Side-chain replacements in a minibinder against a Pseudomonas Arc-like protein

The target was an Arc-like DNA binding domain-containing protein from Pseudomonas.

Target sequence: MTTTLDTFVLRLPEDLHLKLKRAAQLNRRSLNSEIVARMARALTEMSTDKLDDGSKLALIRKVIVLENTIAQIKMSAGAD

Starting binder sequence: SDDDDDVKFFKLLSKIIDAATEAAKNGAFTEEFLDKLEKQADKVKNPKQRATAKTIVAALYLLLIAIND

Co-folded model of the target and the binder:
Amino acid sequence: MTTTLDTFVLRLPEDLHLKLKRAAQLNRRSLNSEIVARMARALTEMSTDKLDDGSKLALIRKVIVLENTIAQIKMSAGAD
Amino acid sequence: SDDDDDVKFFKLLSKIIDAATEAAKNGAFTEEFLDKLEKQADKVKNPKQRATAKTIVAALYLLLIAIND
Repeated sequence: MTTTLDTFVLRLPEDLHLKLKRAAQLNRRSLNSEIVARMARALTEMSTDKLDDGSKLALIRKVIVLENTIAQIKMSAGAD
Repeated sequence: SDDDDDVKFFKLLSKIIDAATEAAKNGAFTEEFLDKLEKQADKVKNPKQRATAKTIVAALYLLLIAIND
């Protein structure tokens, strides 16, 4: 890969964060939900011959459990 | 081409997501934890599967940023 990968990676997360905030505003949902929706899309679009749609859905359900877990922790901590 | 690659990949993704959930519950959802997951994703030999795993880990980094925001 390119020799500038470390610098690219550092800038890419910040640029992606801003784009996700803007997308969450347009979709009227939290930043966390926008990130989770993008994870679910990546799992849906992955190309495998041996994994059926049921397996992909099982992974997506785990992502939803993760989202709920993070939401519970933020509510319990009172940090928003 | 090994038919076990897809099963190993499913297990890896499942473990990454479950581990993130448990880390969040235990207060261990940290940059150090995510660095370990990224190293595991880098070990995936199939380039398309590796890219998917790295995308999932990158989203976990963004979730960490969002939690701390």

Every structure and binding outcome described here came from computation, and none was measured.

The first candidate, T21A/L63Y/I65L, was predicted to bind the target far worse than its parent, the starting design. Binder T21, in helix 1, had rested against target T69. In helix 3, binder L63 had lain against target N32, I35 and I70, and binder I65 against target H17. The candidate could not be placed reliably on the target, and with three simultaneous replacements, none could be singled out. The parent was kept.

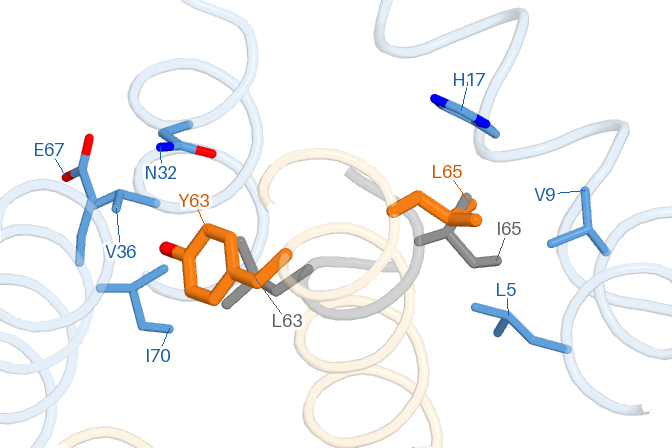
L63Y and I65L near target H17, N32 and I70, with old side chains in gray, new ones in orange and target residues in blue. Each close-up shows one of several predicted models, with close polar atoms joined by dashes; the text counts only contacts that most of the models share.

For A58E, the predicted verdict was an improved binder. The alanine in helix 3 had made no lasting contact, whereas the glutamate reached target L16, and binder L60 now met target M39. Glutamate carries two methylene groups beneath its charge, and these probably supplied nonpolar surface that alanine was too short to offer. This candidate became the parent.

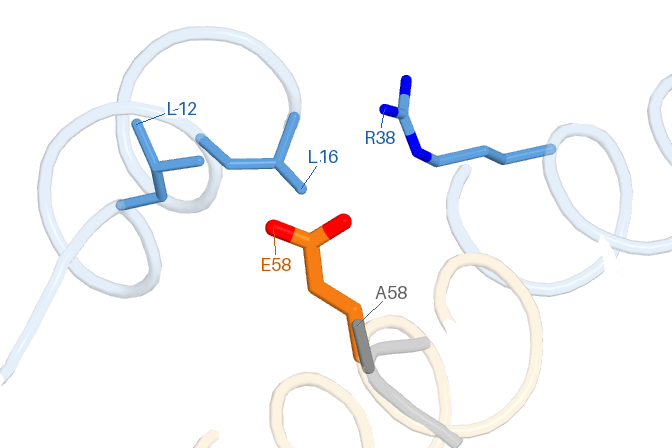
A58E with target L12, L16 and R38.

Adding L63I was expected to make binding much weaker. The leucine had nestled against target N32 and I35, but with isoleucine no dependable binding arrangement emerged. The two are equal in size and similarly hydrophobic, so shape was the likely cause: isoleucine branches next to the backbone, which moves its bulk and restricts its orientations in a helix. The replacement was dropped.

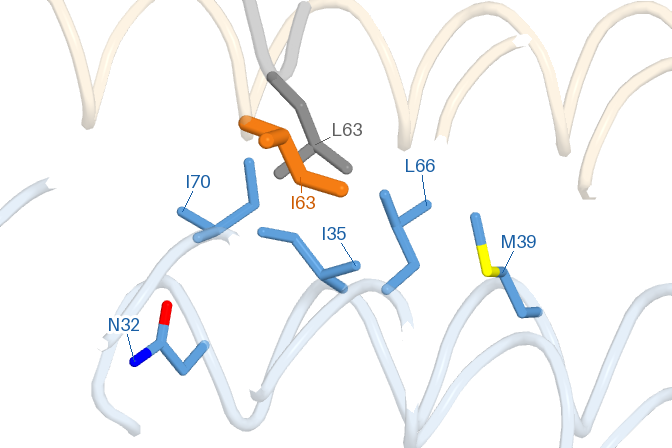
L63I with target N32, I35 and I70.

The binder bearing F9L/L60V/I67L was predicted to hold the target better than the parent. At the end of helix 3, binder L67 kept the contact with target I70 and added target I73. The smaller binder L9 and V60 only grazed their former partners, target M46 and M39 respectively. Elsewhere, binder D6 gained contact with target T48 and a hydrogen bond to the backbone of target D49, and binder L34 met target F8, while binder A66 left target L31. Wider hydrophobic coverage by L67 may have helped, but its share was not isolated. All three replacements were carried forward.

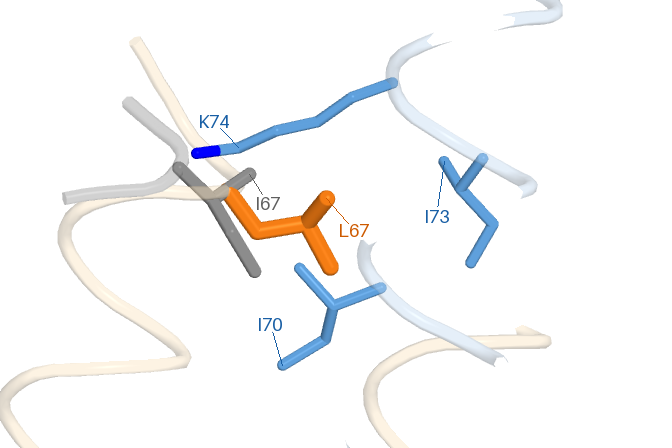
I67L with target I70, I73 and K74.

In the modelling, V7R appeared to be neutral. Neither valine nor arginine at this helix 1 position kept up any contact with the target, so the added charge presumably had nothing to act on. The parent was retained.

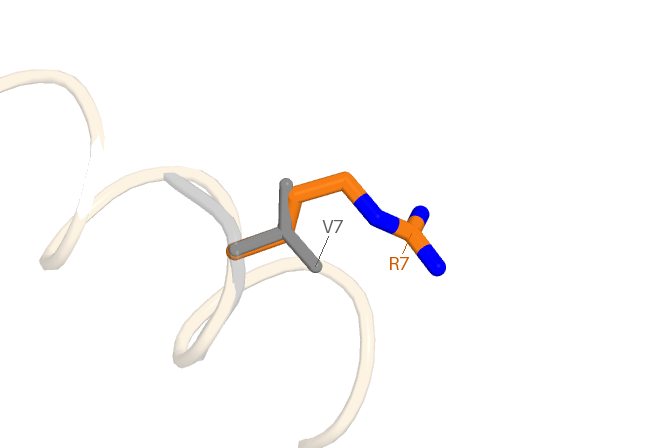
V7R, with no target residue near enough to be drawn.

Under I56Y, predicted affinity fell sharply. The isoleucine in helix 3 had sat against target M39 and L43. Tyrosine still touched M39 and formed a hydrogen bond to its backbone, but lost L43. Although binder L9 gained target M46, binder L13 lost it, and binder D6 lost its hydrogen bonds to the backbone of target D49 and K50. The large ring probably fitted this hydrophobic patch poorly and shifted helix 1, a cost the new hydrogen bond did not repay. Isoleucine stayed.

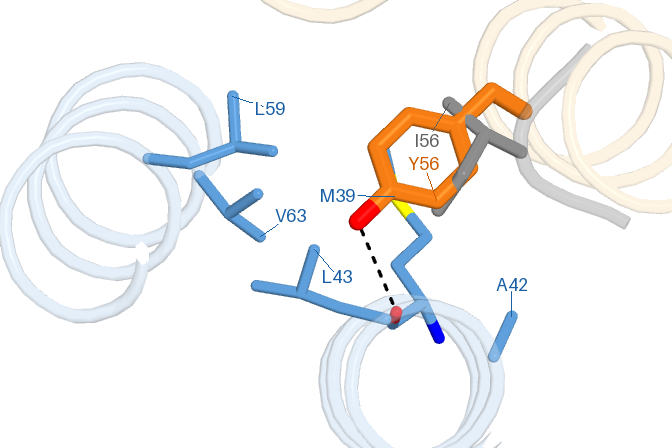
I56Y with target M39, A42 and L43.

The E31R variant was predicted to bind about as well as the parent. The glutamate in helix 2 had touched target F8 and formed a salt bridge with target R11, and arginine instead put a positive charge beside R11. Binder L63 gained target V36, while binder N68 lost target L5. That a charge reversal mattered so little suggested a dispensable salt bridge, as solvent-exposed ones often are. The parent was unchanged.

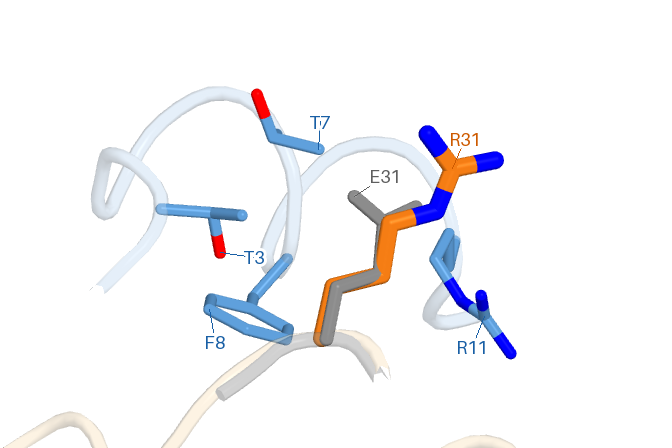
E31R with target F8 and R11.

For L34I/Y61F/L62Y, the predicted verdict was an equivalent binder. In helix 2, binder position 34 gave up target F8 and only brushed target R11. In helix 3, the ring at binder position 61 moved from target L12 to F8, and binder Y62 added target L16 to the leucine's contacts with target L12 and I35. Binder D6 and F29 gained target L51 and L5 respectively, but binder T55 lost target R38 and A42. Gains and losses may have cancelled, and the set was not adopted.

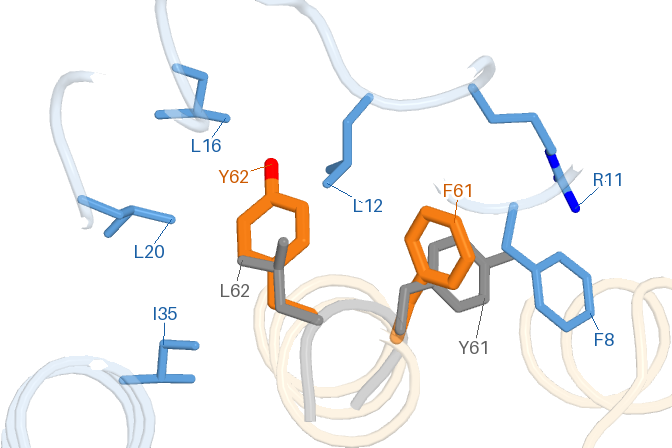
L62Y and Y61F with target F8, L12, L16 and I35.

Adding A66S was expected to make binding tighter. Near the end of helix 3, the alanine had scarcely reached target N32 and K74. Serine formed hydrogen bonds to both, and its backbone also bonded to K74. Binder L63 gained target V36, although binder L34, T55 and I65 lost target F8, A42 and L5 respectively. The hydroxyl probably suited these polar neighbours because it offered them a partner while adding little bulk. This candidate became the parent.

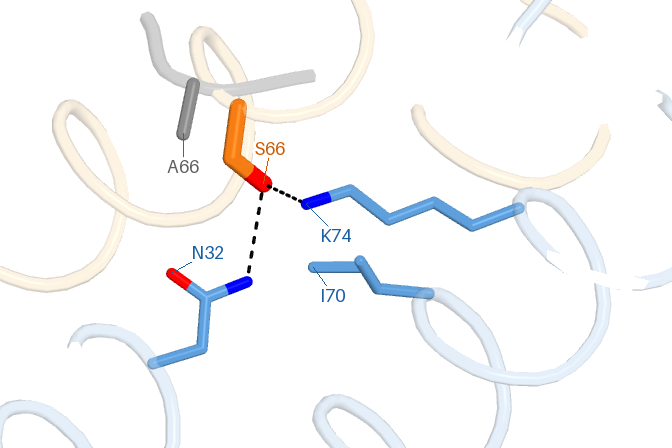
A66S with target N32, I70 and K74.

The binder bearing L13G/I17F/Y61W was predicted to hold the target far less well than the parent. In helix 1, binder L13 had covered target M46 and L59, and binder I17 had lain against target K62 and V63. Binder Y61 had touched target L12. The candidate yielded no trustworthy complex. Glycine removes a side chain and tends to destabilize helices, while larger rings can crowd an interface, but these effects could not be separated. All three were discarded.

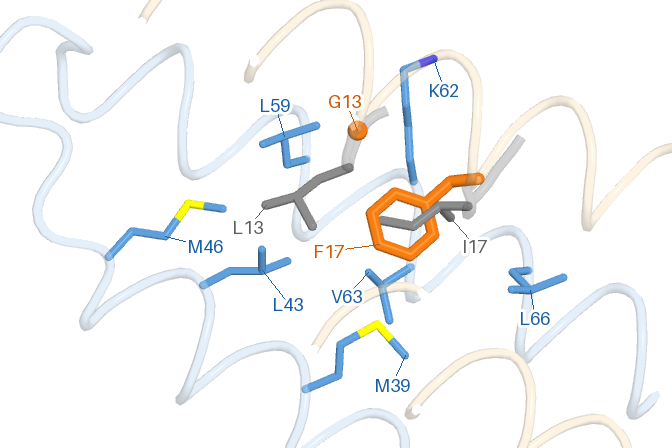
I17F and L13G with target M46, L59, K62 and V63.

In the modelling, E38I/L64F appeared to compromise binding. In helix 2, binder I38 settled against target F8, where the glutamate had only skimmed target F8 and R11. In helix 3, binder F64 lost the leucine's faint contact with target I70, and neighbouring L63 lost target V36. Disturbance around L63 may have outweighed the new hydrophobic contact, though neither replacement was tried alone. The parent was kept.

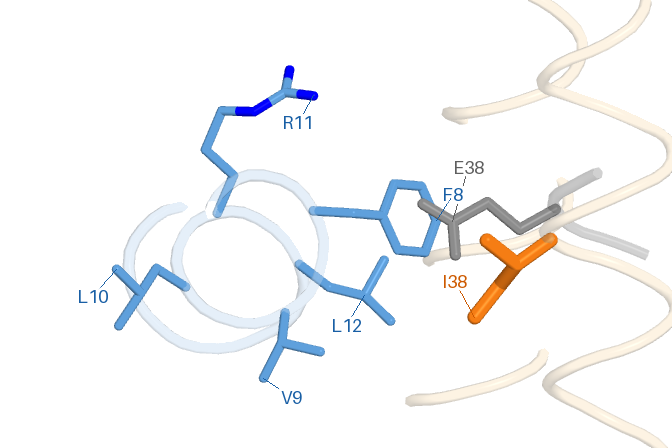
E38I with target F8, R11 and L12.

Under L13Q, predicted affinity dropped steeply. The leucine had bridged target M46 and L59, and with glutamine no reliable docking was found. An amide buried between hydrophobic side chains gives up water without finding new partners. Together with the earlier glycine-containing candidate, this suggested that binder position 13 needed nonpolar bulk. Leucine stayed.

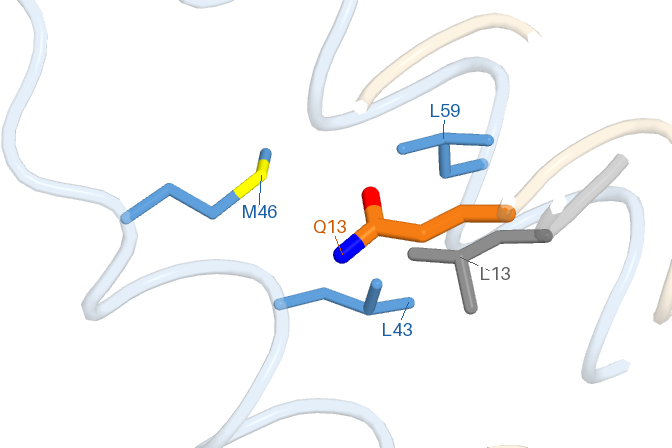
L13Q with target L43, M46 and L59.

The L63Y variant, now with no accompanying replacement, was predicted to bind worse than the parent. Leucine had touched target N32, I35, V36, L66 and I70. Tyrosine lost V36 but added target M39 and E67 and a hydrogen bond to the backbone of N32. The contacts alone did not explain the decline. As with isoleucine, the likely problem was a poorer match to a pocket that suited leucine's shape, and the replacement was dropped.

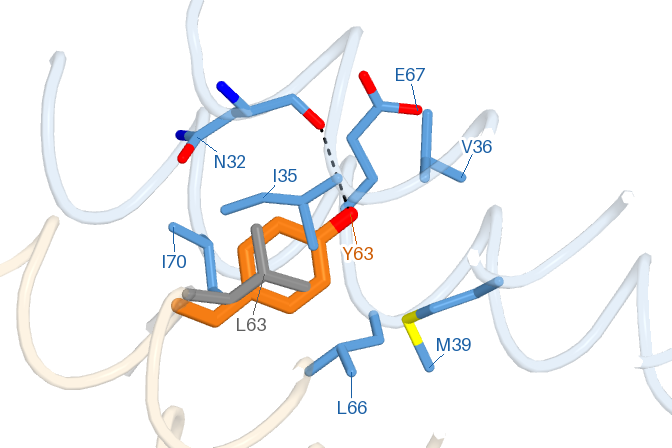
L63Y with target N32, I35, V36, M39 and E67.

For L34N, the predicted verdict was a binder on a par with the parent. Neither side chain held a contact with the target. Binder S1 gained a backbone hydrogen bond to target D49, while binder T55 and L63 lost target R38 and I70 respectively. As in the earlier isoleucine-containing candidate, binder position 34 seemed tolerant. The parent was retained.

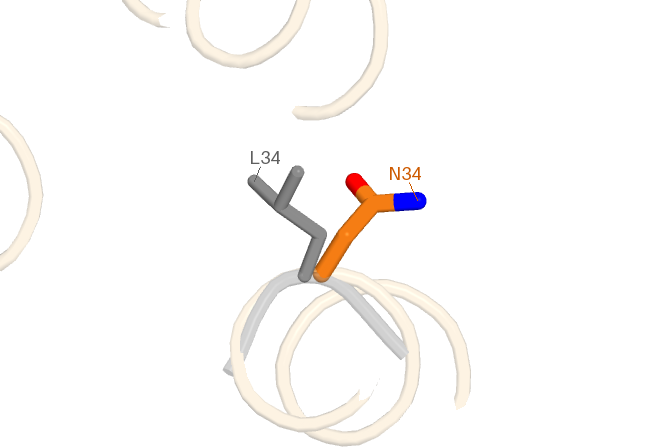
L34N, with no target residue within drawing range.

Adding D3R/A59S was expected to strengthen binding. At the start of helix 1, binder R3 still lay against target K50 but lost the aspartate's salt bridge. In helix 3, binder S59 touched target M39 as alanine had. Binder E58 gained a salt bridge with target R38, and binder L63 lost target I70. The new charge pair may have helped, but the replaced residues' own contacts did not account for the gain, and neither could be credited alone. Both were carried forward.

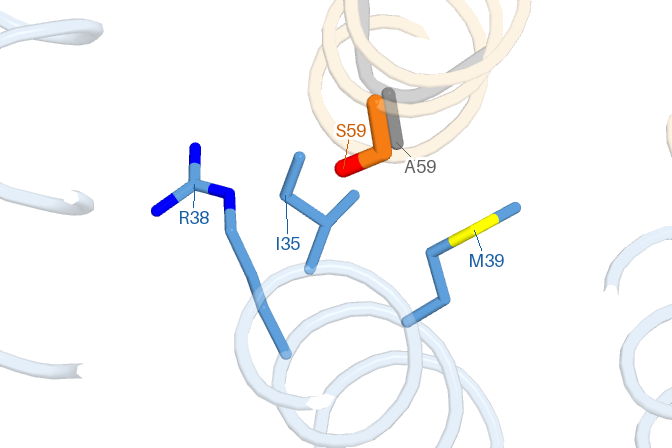
A59S with target I35, R38 and M39.

The binder bearing A24Q was predicted to hold the target less well than the parent. The alanine in helix 1 had only grazed target T69, I70 and I73. Glutamine pressed against I70, which binder L63 also regained, but L63 lost target V36 and binder L67 lost target I73. The longer, polar side chain probably unsettled the neighbouring leucines. Alanine stayed.

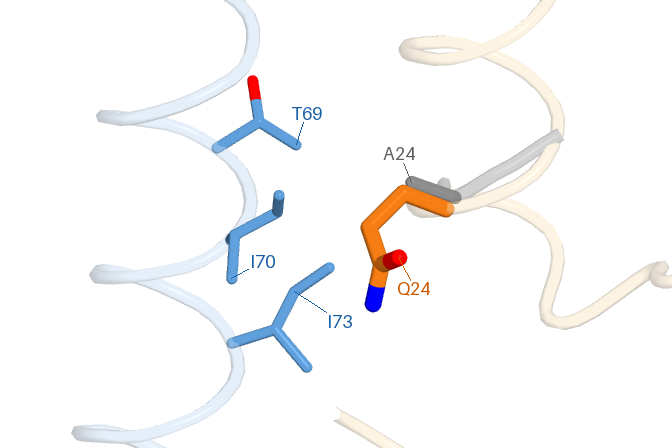
A24Q with target T69, I70 and I73.

The best design overall carried D3R/F9L/A58E/A59S/L60V/A66S/I67L. It was predicted to bind far better than the starting design, with a confidently modelled interface.

Final binder sequence: SDRDDDVKLFKLLSKIIDAATEAAKNGAFTEEFLDKLEKQADKVKNPKQRATAKTIVESVYLLLISLND

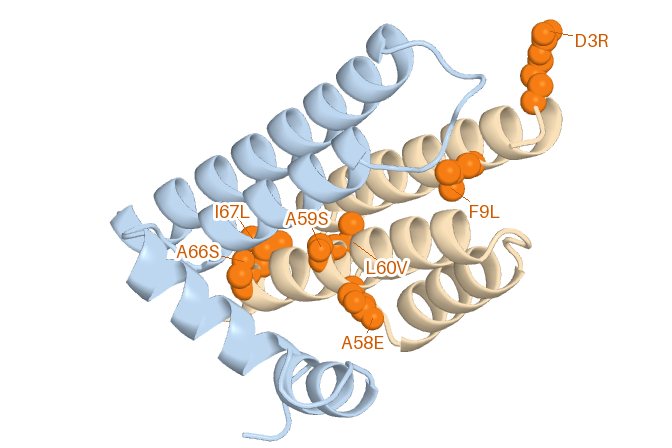
The final complex, with the target in pale blue, the binder in pale orange and side chains that differ from the start as orange spheres.

Against this target, the predictions favored a hydrophobic core supplied by binder helices 1 and 3. Its clearest requirements were leucine at binder position 13 against target M46 and L59, isoleucine at 56 against target M39 and L43, and leucine at 63 against target N32, I35 and V36. Binder F10, I17, L62 and L67 extended this surface, though none was tested alone. Around the core, the predictions favored glutamate at 58, lying along target L12 and L16 and pairing with target R38, and serine at 66, hydrogen bonding to target N32. Binder positions 7, 31 and 34 tolerated the changes tried. The replacements to avoid were a polar residue at 13, tyrosine at 56 or 63, isoleucine at 63 and glutamine in place of the small alanine at 24.